The target is an antitoxin Xre/MbcA/ParS toxin-binding domain-containing protein from Enterobacteriaceae.

Target sequence: MIQTIRDSVLSKEEGEKIIRFLRVMSAAVEYFGNKAKAKEWLDKPSRALSYKKPIELISSESGAQTVLNLIGRMSYGVYS

Starting nanobody, numbered sequentially along the chain, as is the target: EVQLVESGGGLVQAGGSLRLSCVASGIPVRIRILAWYRQPPGNERDWVATIHLDYKFYADSVKGRFTVSRDNAKNTLYLQMNSLEPEDTATYYCWDDATQIWGQGTLVTVSS

Computed backbone of the complex, before any changes:
Amino acid sequence: MIQTIRDSVLSKEEGEKIIRFLRVMSAAVEYFGNKAKAKEWLDKPSRALSYKKPIELISSESGAQTVLNLIGRMSYGVYS
Amino acid sequence: EVQLVESGGGLVQAGGSLRLSCVASGIPVRIRILAWYRQPPGNERDWVATIHLDYKFYADSVKGRFTVSRDNAKNTLYLQMNSLEPEDTATYYCWDDATQIWGQGTLVTVSS
């Protein structure tokens, strides 16, 4: 009983983390036009993120939103 | 109209296999984040598998037994379920992240 409930909670949290990662990857691929460039960007320290890697931030919902907001700002900057 | 329709559920004996289908309308399966969830009787809905582009992810409880895949020409998502156990008994749902839409579900019953 307790172990089954704990396993269900862990599975739900793992699914949410994976979906957050995929949202960021999808947005990055759209911005860069290339999956390889998106992966490279996620794994390199970013000045806009206080030299943290985008991939390090997406382990949480707030960190993933910060990275998504950054991608949106990069898109806006391209037009202005 | 945006829609997800699951099928392929049924009664199967332990150790058996079943393939579920989720036909999508208005949701391009090629590029979307799509997932399978399941709701065991009397329990909350649990994550099973997610597919996006080349990425596939599985809950620990189904790794090595279940495979998620898609057929872009048919705009259909699949879940191949092998080595089924009674604990896999649930209503299975497909889900699209972008629209937050669920299918109606398909019941899988695994008997001992």
């Amino acid at each position: 009983m307790i172990q089954t409930i704990r396993d269900s909670v862990l599975s739900k949290e793992e699914g949410e983390k994976i979906i957050r990662f995929l949202r960021v990857m999808s947005a990055a691929v759209e911005y860069f036009g290339n999956k390889a460039k998106a992966k490279e960007w996620l794994d390199k320290p970013s000045r806009a993120l206080s030299y943290k890697k985008p991939i390090e931030l997406i382990s949480s919902e707030s960190g993933a939103q910060t990275v998504l907001n950054l991608i949106g700002r990069m898109s806006y900057g391209v037009y202005s | 109209e945006v829609q997800l329709v699951e099928s392929g559920g049924g009664l199967v004996q332990a150790g058996g296999s079943l393939r579920l289908s989720c036909v999508a309308s208005g949701i391009p399966v090629r590029i979307r984040i799509l997932a399978w969830y399941r709701q065991p009787p009397g329990n909350e809905r649990d994550w099973v598998a997610t597919i996006h582009l080349d990425y596939k992810f599985y809950a620990d409880s189904v790794k090595g037994r279940f495979t998620v895949s898609r057929d872009n020409a048919k705009n259909t998502l699949y879940l191949q379920m092998n080595s089924l156990e009674p604990e896999d008994t649930a209503t299975y749902y497909c889900w699209d992240d972008a629209t937050q839409i669920w299918g109606q579900g398909t019941l899988v019953t695994v008997s001992s």

All structures and binding effects here are computed rather than measured, so they may be mistaken.

What does Asp97Asn do in the binder's CDR3? Predicted binding stays about the same. Asp97 packs against the target's Arg23 and forms a salt bridge with it. Asn keeps the packing without the charge pair, while the pose shifts and the binder's Asp46 settles against target Ser8. The bridge seems dispensable, and the starting design remains the running best.

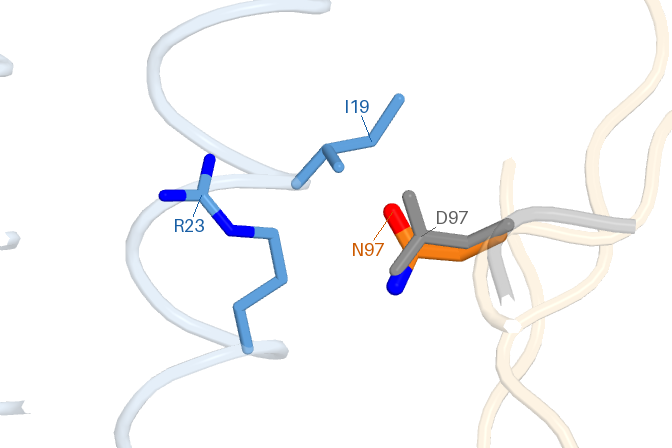
Asp97Asn near target Ile19 and Arg23, with the old side chain gray, the new one orange and target residues blue. Each close-up shows one of several predicted models, with close polar atoms joined by dashes; the discussion ignores those that don't recur across predictions.

How does Asp97Trp fare at the same spot? It is predicted to diminish binding sharply, and no reliable pose emerges. Since Asn is tolerated, the lost charge is an unlikely explanation on its own. More probably, the bulky indole does not fit beside target Arg23.

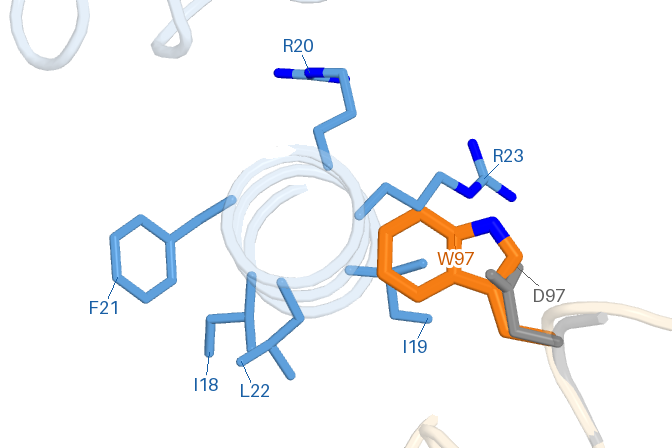
Asp97Trp laid onto the earlier pose, with target residues Ile18 through Arg23.

What about Asp54Glu in CDR2? Computed binding hardly changes. Glu reaches one carbon further than Asp but forms the same salt bridge with target Lys35, whose flexible side chain can presumably meet either. Asp54 stays.

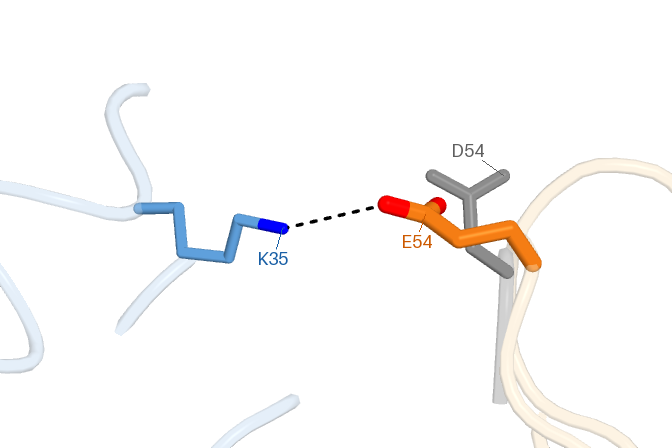
Asp54Glu beside target Lys35, with the old binder laid onto the new pose.

What comes of Tyr55Arg+Phe57Leu, both in CDR2? The pair is computed to be strongly unfavorable, leaving the binder's placement uncertain. In the running best, Tyr55 lies against target Leu22 and Lys39 and hydrogen-bonds to that lysine, while Phe57 covers target Ile18 and Leu22. Arg would bring positive charge toward the target's lysines, and Leu offers less hydrophobic surface than Phe. Either could be responsible.

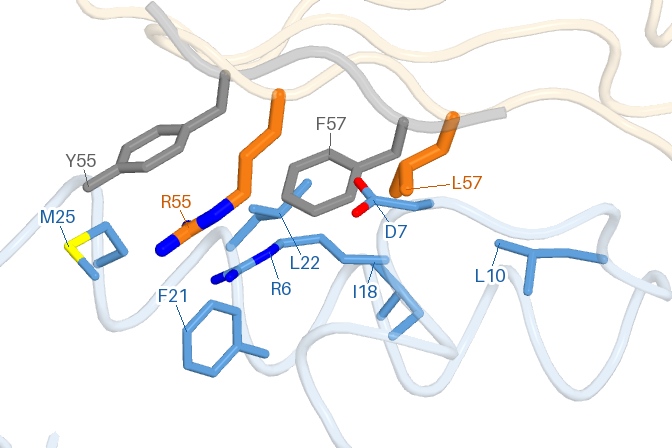
Tyr55Arg+Phe57Leu, with target residues including Ile18, Phe21, Leu22 and Met25.

How does the interface respond to Ile33Asp+His52Ser? Predicted binding is greatly diminished, and the model cannot settle on a pose. Ile33 in CDR1 rests on target Leu22 and Arg23, and His52 in CDR2 on target Leu22 and Ser26. Pressing a carboxylate against leucine would cost it its surrounding water, and Ser may be too short to replace the histidine ring, though this variant cannot separate the two effects.

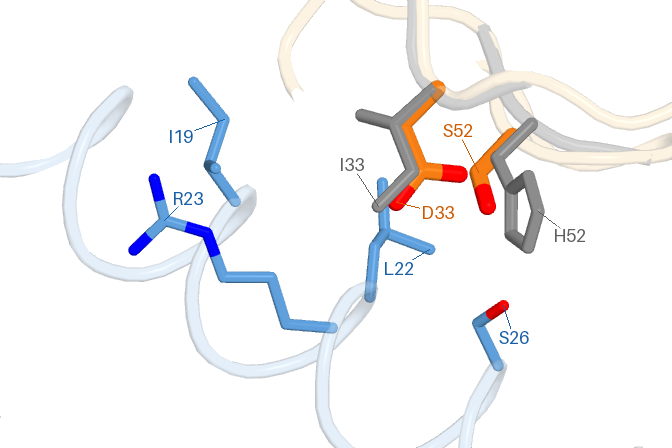
Ile33Asp+His52Ser laid onto the earlier pose, with target Ile19, Leu22, Arg23 and Ser26.

And His52Ser+Asp54Glu? This combination is computed to be unfavorable, again with no dependable pose. Asp54Glu alone made little difference, so suspicion falls on His52Ser. Losing the ring probably leaves a gap over target Leu22 and Ser26.

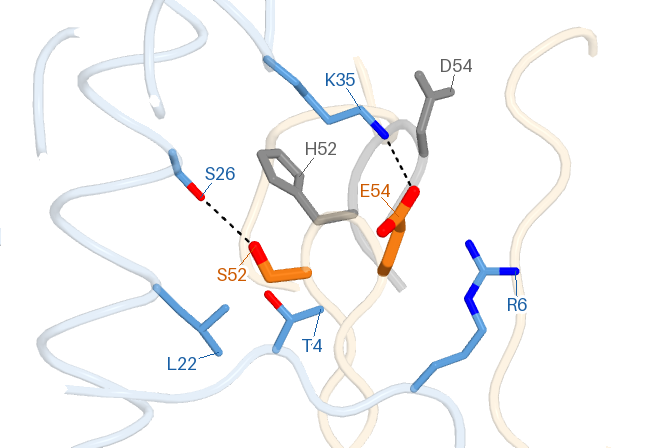
His52Ser+Asp54Glu, with target residues including Leu22, Ser26 and Lys35.

What is the effect of Trp95Phe in CDR3? The swap is predicted to diminish binding, and the pose becomes uncertain. Trp95 packs against target Ile19. Phe is also aromatic, but its single ring may not reach or cover that isoleucine as well.

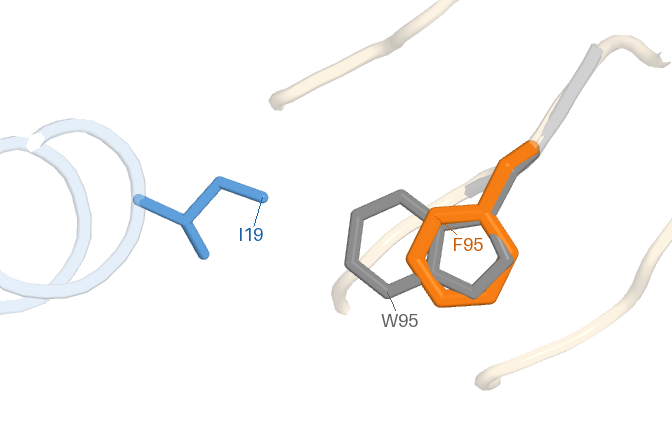
Trp95Phe laid onto the earlier pose, with target Ile19.

How does Ile33Trp turn out? It is computed to be highly unfavorable, yielding no trustworthy placement. Trp is hydrophobic like Ile but much larger, which suggests that the space against target Leu22 and Arg23 suits only a compact side chain.

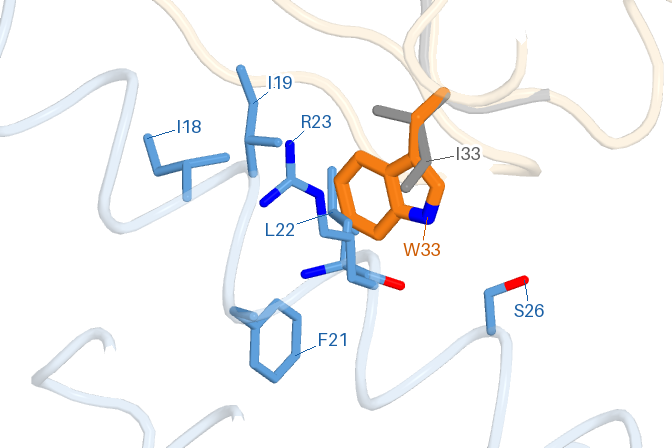
Ile33Trp laid onto the earlier pose, with target residues including Ile19, Leu22, Arg23 and Ser26.

What happens with Ile33Trp+Phe57Met? Predicted binding falls steeply, with the pose again unresolved. Met replaces the flat ring on target Ile18 and Leu22 with a flexible chain. Because Ile33Trp alone already causes a large loss, this variant says little about Met57.

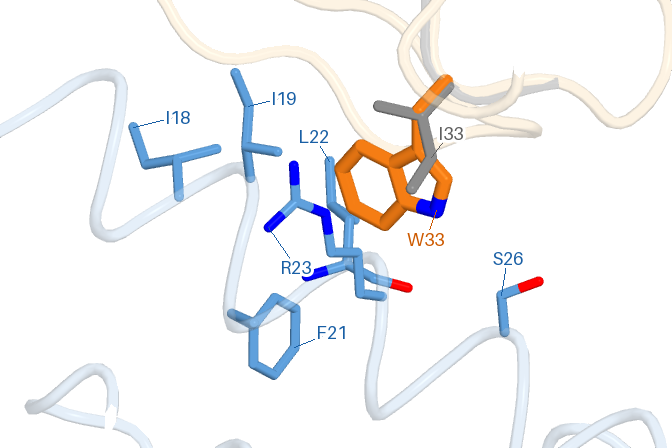
Ile33Trp laid onto the earlier pose, with target residues including Ile18, Leu22 and Arg23.

Where does Thr50Val+Lys56Ile in CDR2 lead? The pair is predicted to boost binding and becomes the running best. Thr50 only grazes target Ile18, Ile19 and Leu22, whereas Val, with a methyl in place of the hydroxyl, packs against Leu22. Neither Lys nor Ile at binder position 56 holds a steady target contact. Nearby, the binder's Tyr55 gains packing on target Met25 and loses its hydrogen bond to Lys39. A better hydrophobic match at position 50 is a plausible explanation, but neither swap is tested alone.

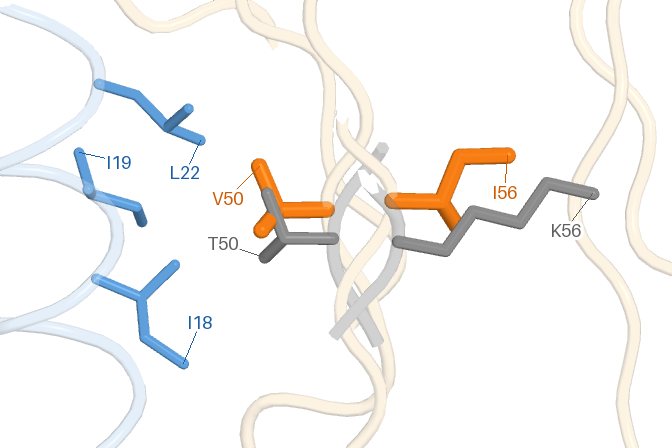
Thr50Val+Lys56Ile, with target Ile18, Ile19 and Leu22.

What does Ile33Pro+Phe57Tyr do to this new running best? A large drop in binding is predicted, and no firm pose is found. Pro constrains the backbone and removes the branched side chain lying on target Leu22 and Arg23. Tyr adds a polar hydroxyl to the ring on target Ile18 and Leu22. Either might disturb the hydrophobic contact.

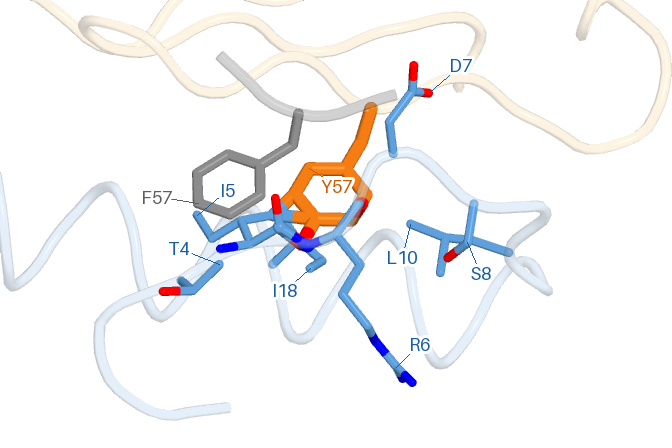
Phe57Tyr, with target residues including Ser8, Leu10 and Ile18.

How does Tyr55Asp compare? It is computed to be favorable and is carried forward. In the design it replaces, Tyr55 packs against target Leu22, Met25 and Lys35. Asp gives up that packing for a salt bridge with Lys35, while the binder's His52 picks up contact with Met25. Charge pairing seems to be worth more here than an aromatic ring, perhaps because His52 takes over some of the packing.

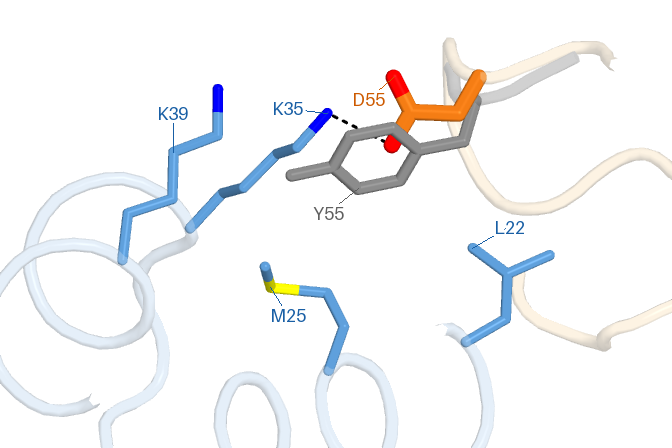
Tyr55Asp, with target Leu22, Met25, Lys35 and Lys39.

What does Asp97Asn do in this background? The predicted effect is negligible. As before, the salt bridge to target Arg23 disappears and the packing survives, so the running best keeps Asp97.

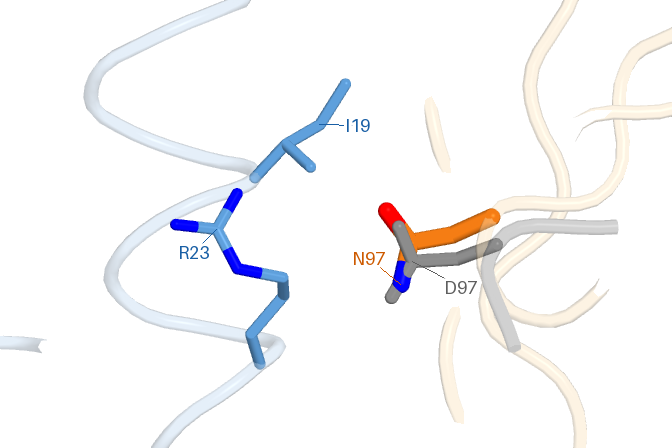
Asp97Asn, with target Ile19 and Arg23.

What follows from Val50Ile? The swap is predicted to boost binding, giving a new running best. Val50 now rests on target Ile19 and Leu22, and Ile, larger by one carbon, rests on Ile18 and Ile19. In the binder's framework, Asp46 gains a hydrogen bond to target Ser11, and Trp47 gains one to that serine's backbone. Ile probably fills the hydrophobic patch better and may help seat the framework.

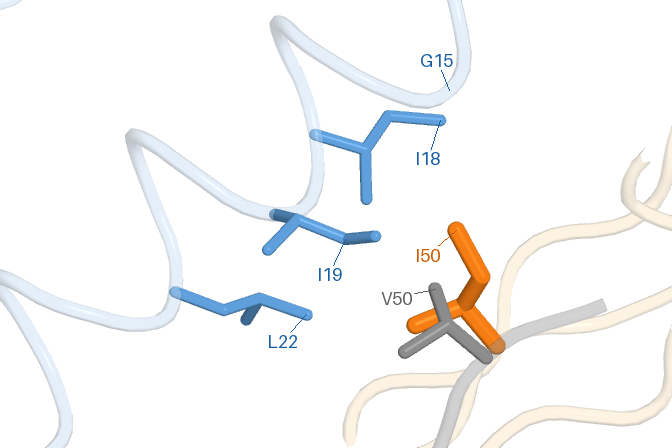
Val50Ile, with target Gly15, Ile18, Ile19 and Leu22.

What about Asp54Met? This swap is computed to be unfavorable and is not kept. The salt bridge with target Lys35 is lost, and Met finds no lasting contact in its place. Since Glu was tolerated earlier, the negative charge appears to matter more than the exact length.

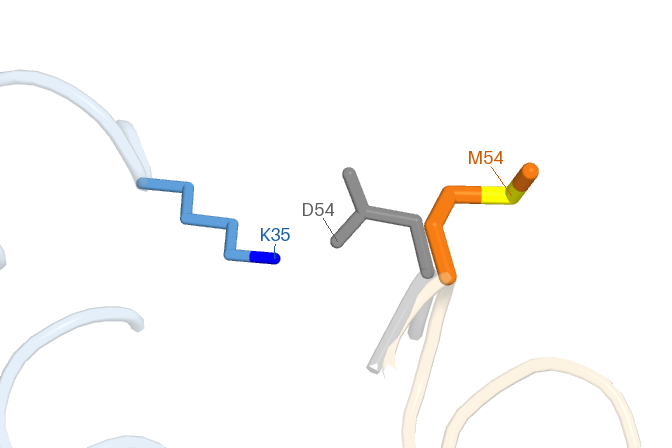
Asp54Met beside target Lys35.

And how does Asp97Asn behave with Ile50 in place? Computed binding is essentially unchanged, and Asp97 stays. Asn still packs against target Arg23 and this time hydrogen-bonds to it in place of the salt bridge. A small polar side chain seems sufficient, charged or not.

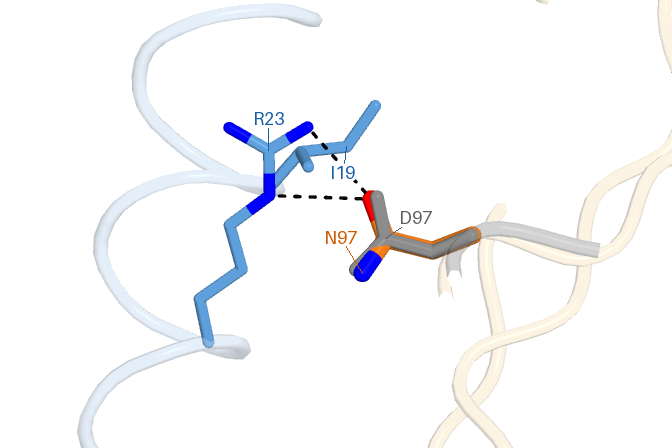
Asp97Asn, with target Ile19 and Arg23.

The best design overall carries Thr50Ile+Tyr55Asp+Lys56Ile. It is predicted to bind far better than the start, with a confidently modelled interface.

Final sequence: EVQLVESGGGLVQAGGSLRLSCVASGIPVRIRILAWYRQPPGNERDWVAIIHLDDIFYADSVKGRFTVSRDNAKNTLYLQMNSLEPEDTATYYCWDDATQIWGQGTLVTVSS

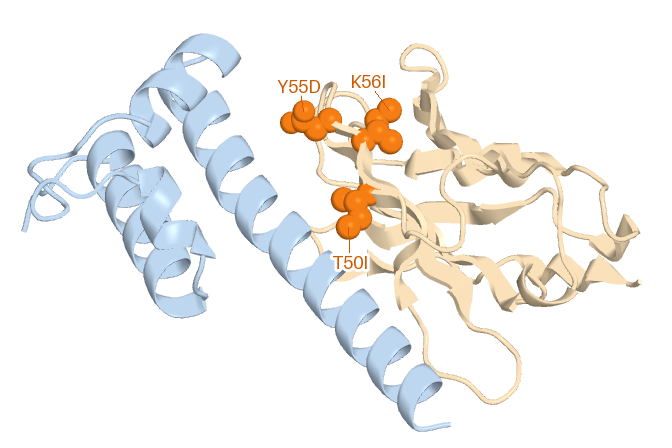
The final complex, with the target pale blue, the binder pale orange and the side chains that differ from the start as orange spheres.

The predictions favor close, well-sized cover of the target's helical hydrophobic patch at Ile18, Ile19 and Leu22. On the binder, that means a compact Ile at 33, a branched hydrophobe at 50 (Ile over Val), Trp rather than Phe at 95, and probably His at 52. Phe57 also covers the patch, although it is only ever changed alongside another residue. Ile56 makes no steady contact, and its value is unknown.

Around the patch, the predictions favor acidic residues at binder positions 54 and 55, facing target Lys35, and either Asp or Asn at 97, facing target Arg23. The framework contributes too: Trp47 lies on target Glu14, Gly15 and Ile18, Asp46 and Trp47 hydrogen-bond to target Ser11, and Glu44 pairs with target Lys12, though no swap tests these.

The changes that the predictions disfavor are Trp at binder position 33 or 97, smaller side chains at 95 and probably 52, and trading the charge at 54 for a hydrophobe. Asp or Pro at 33 and Arg at 55 also warrant caution, although each appears only as part of a pair.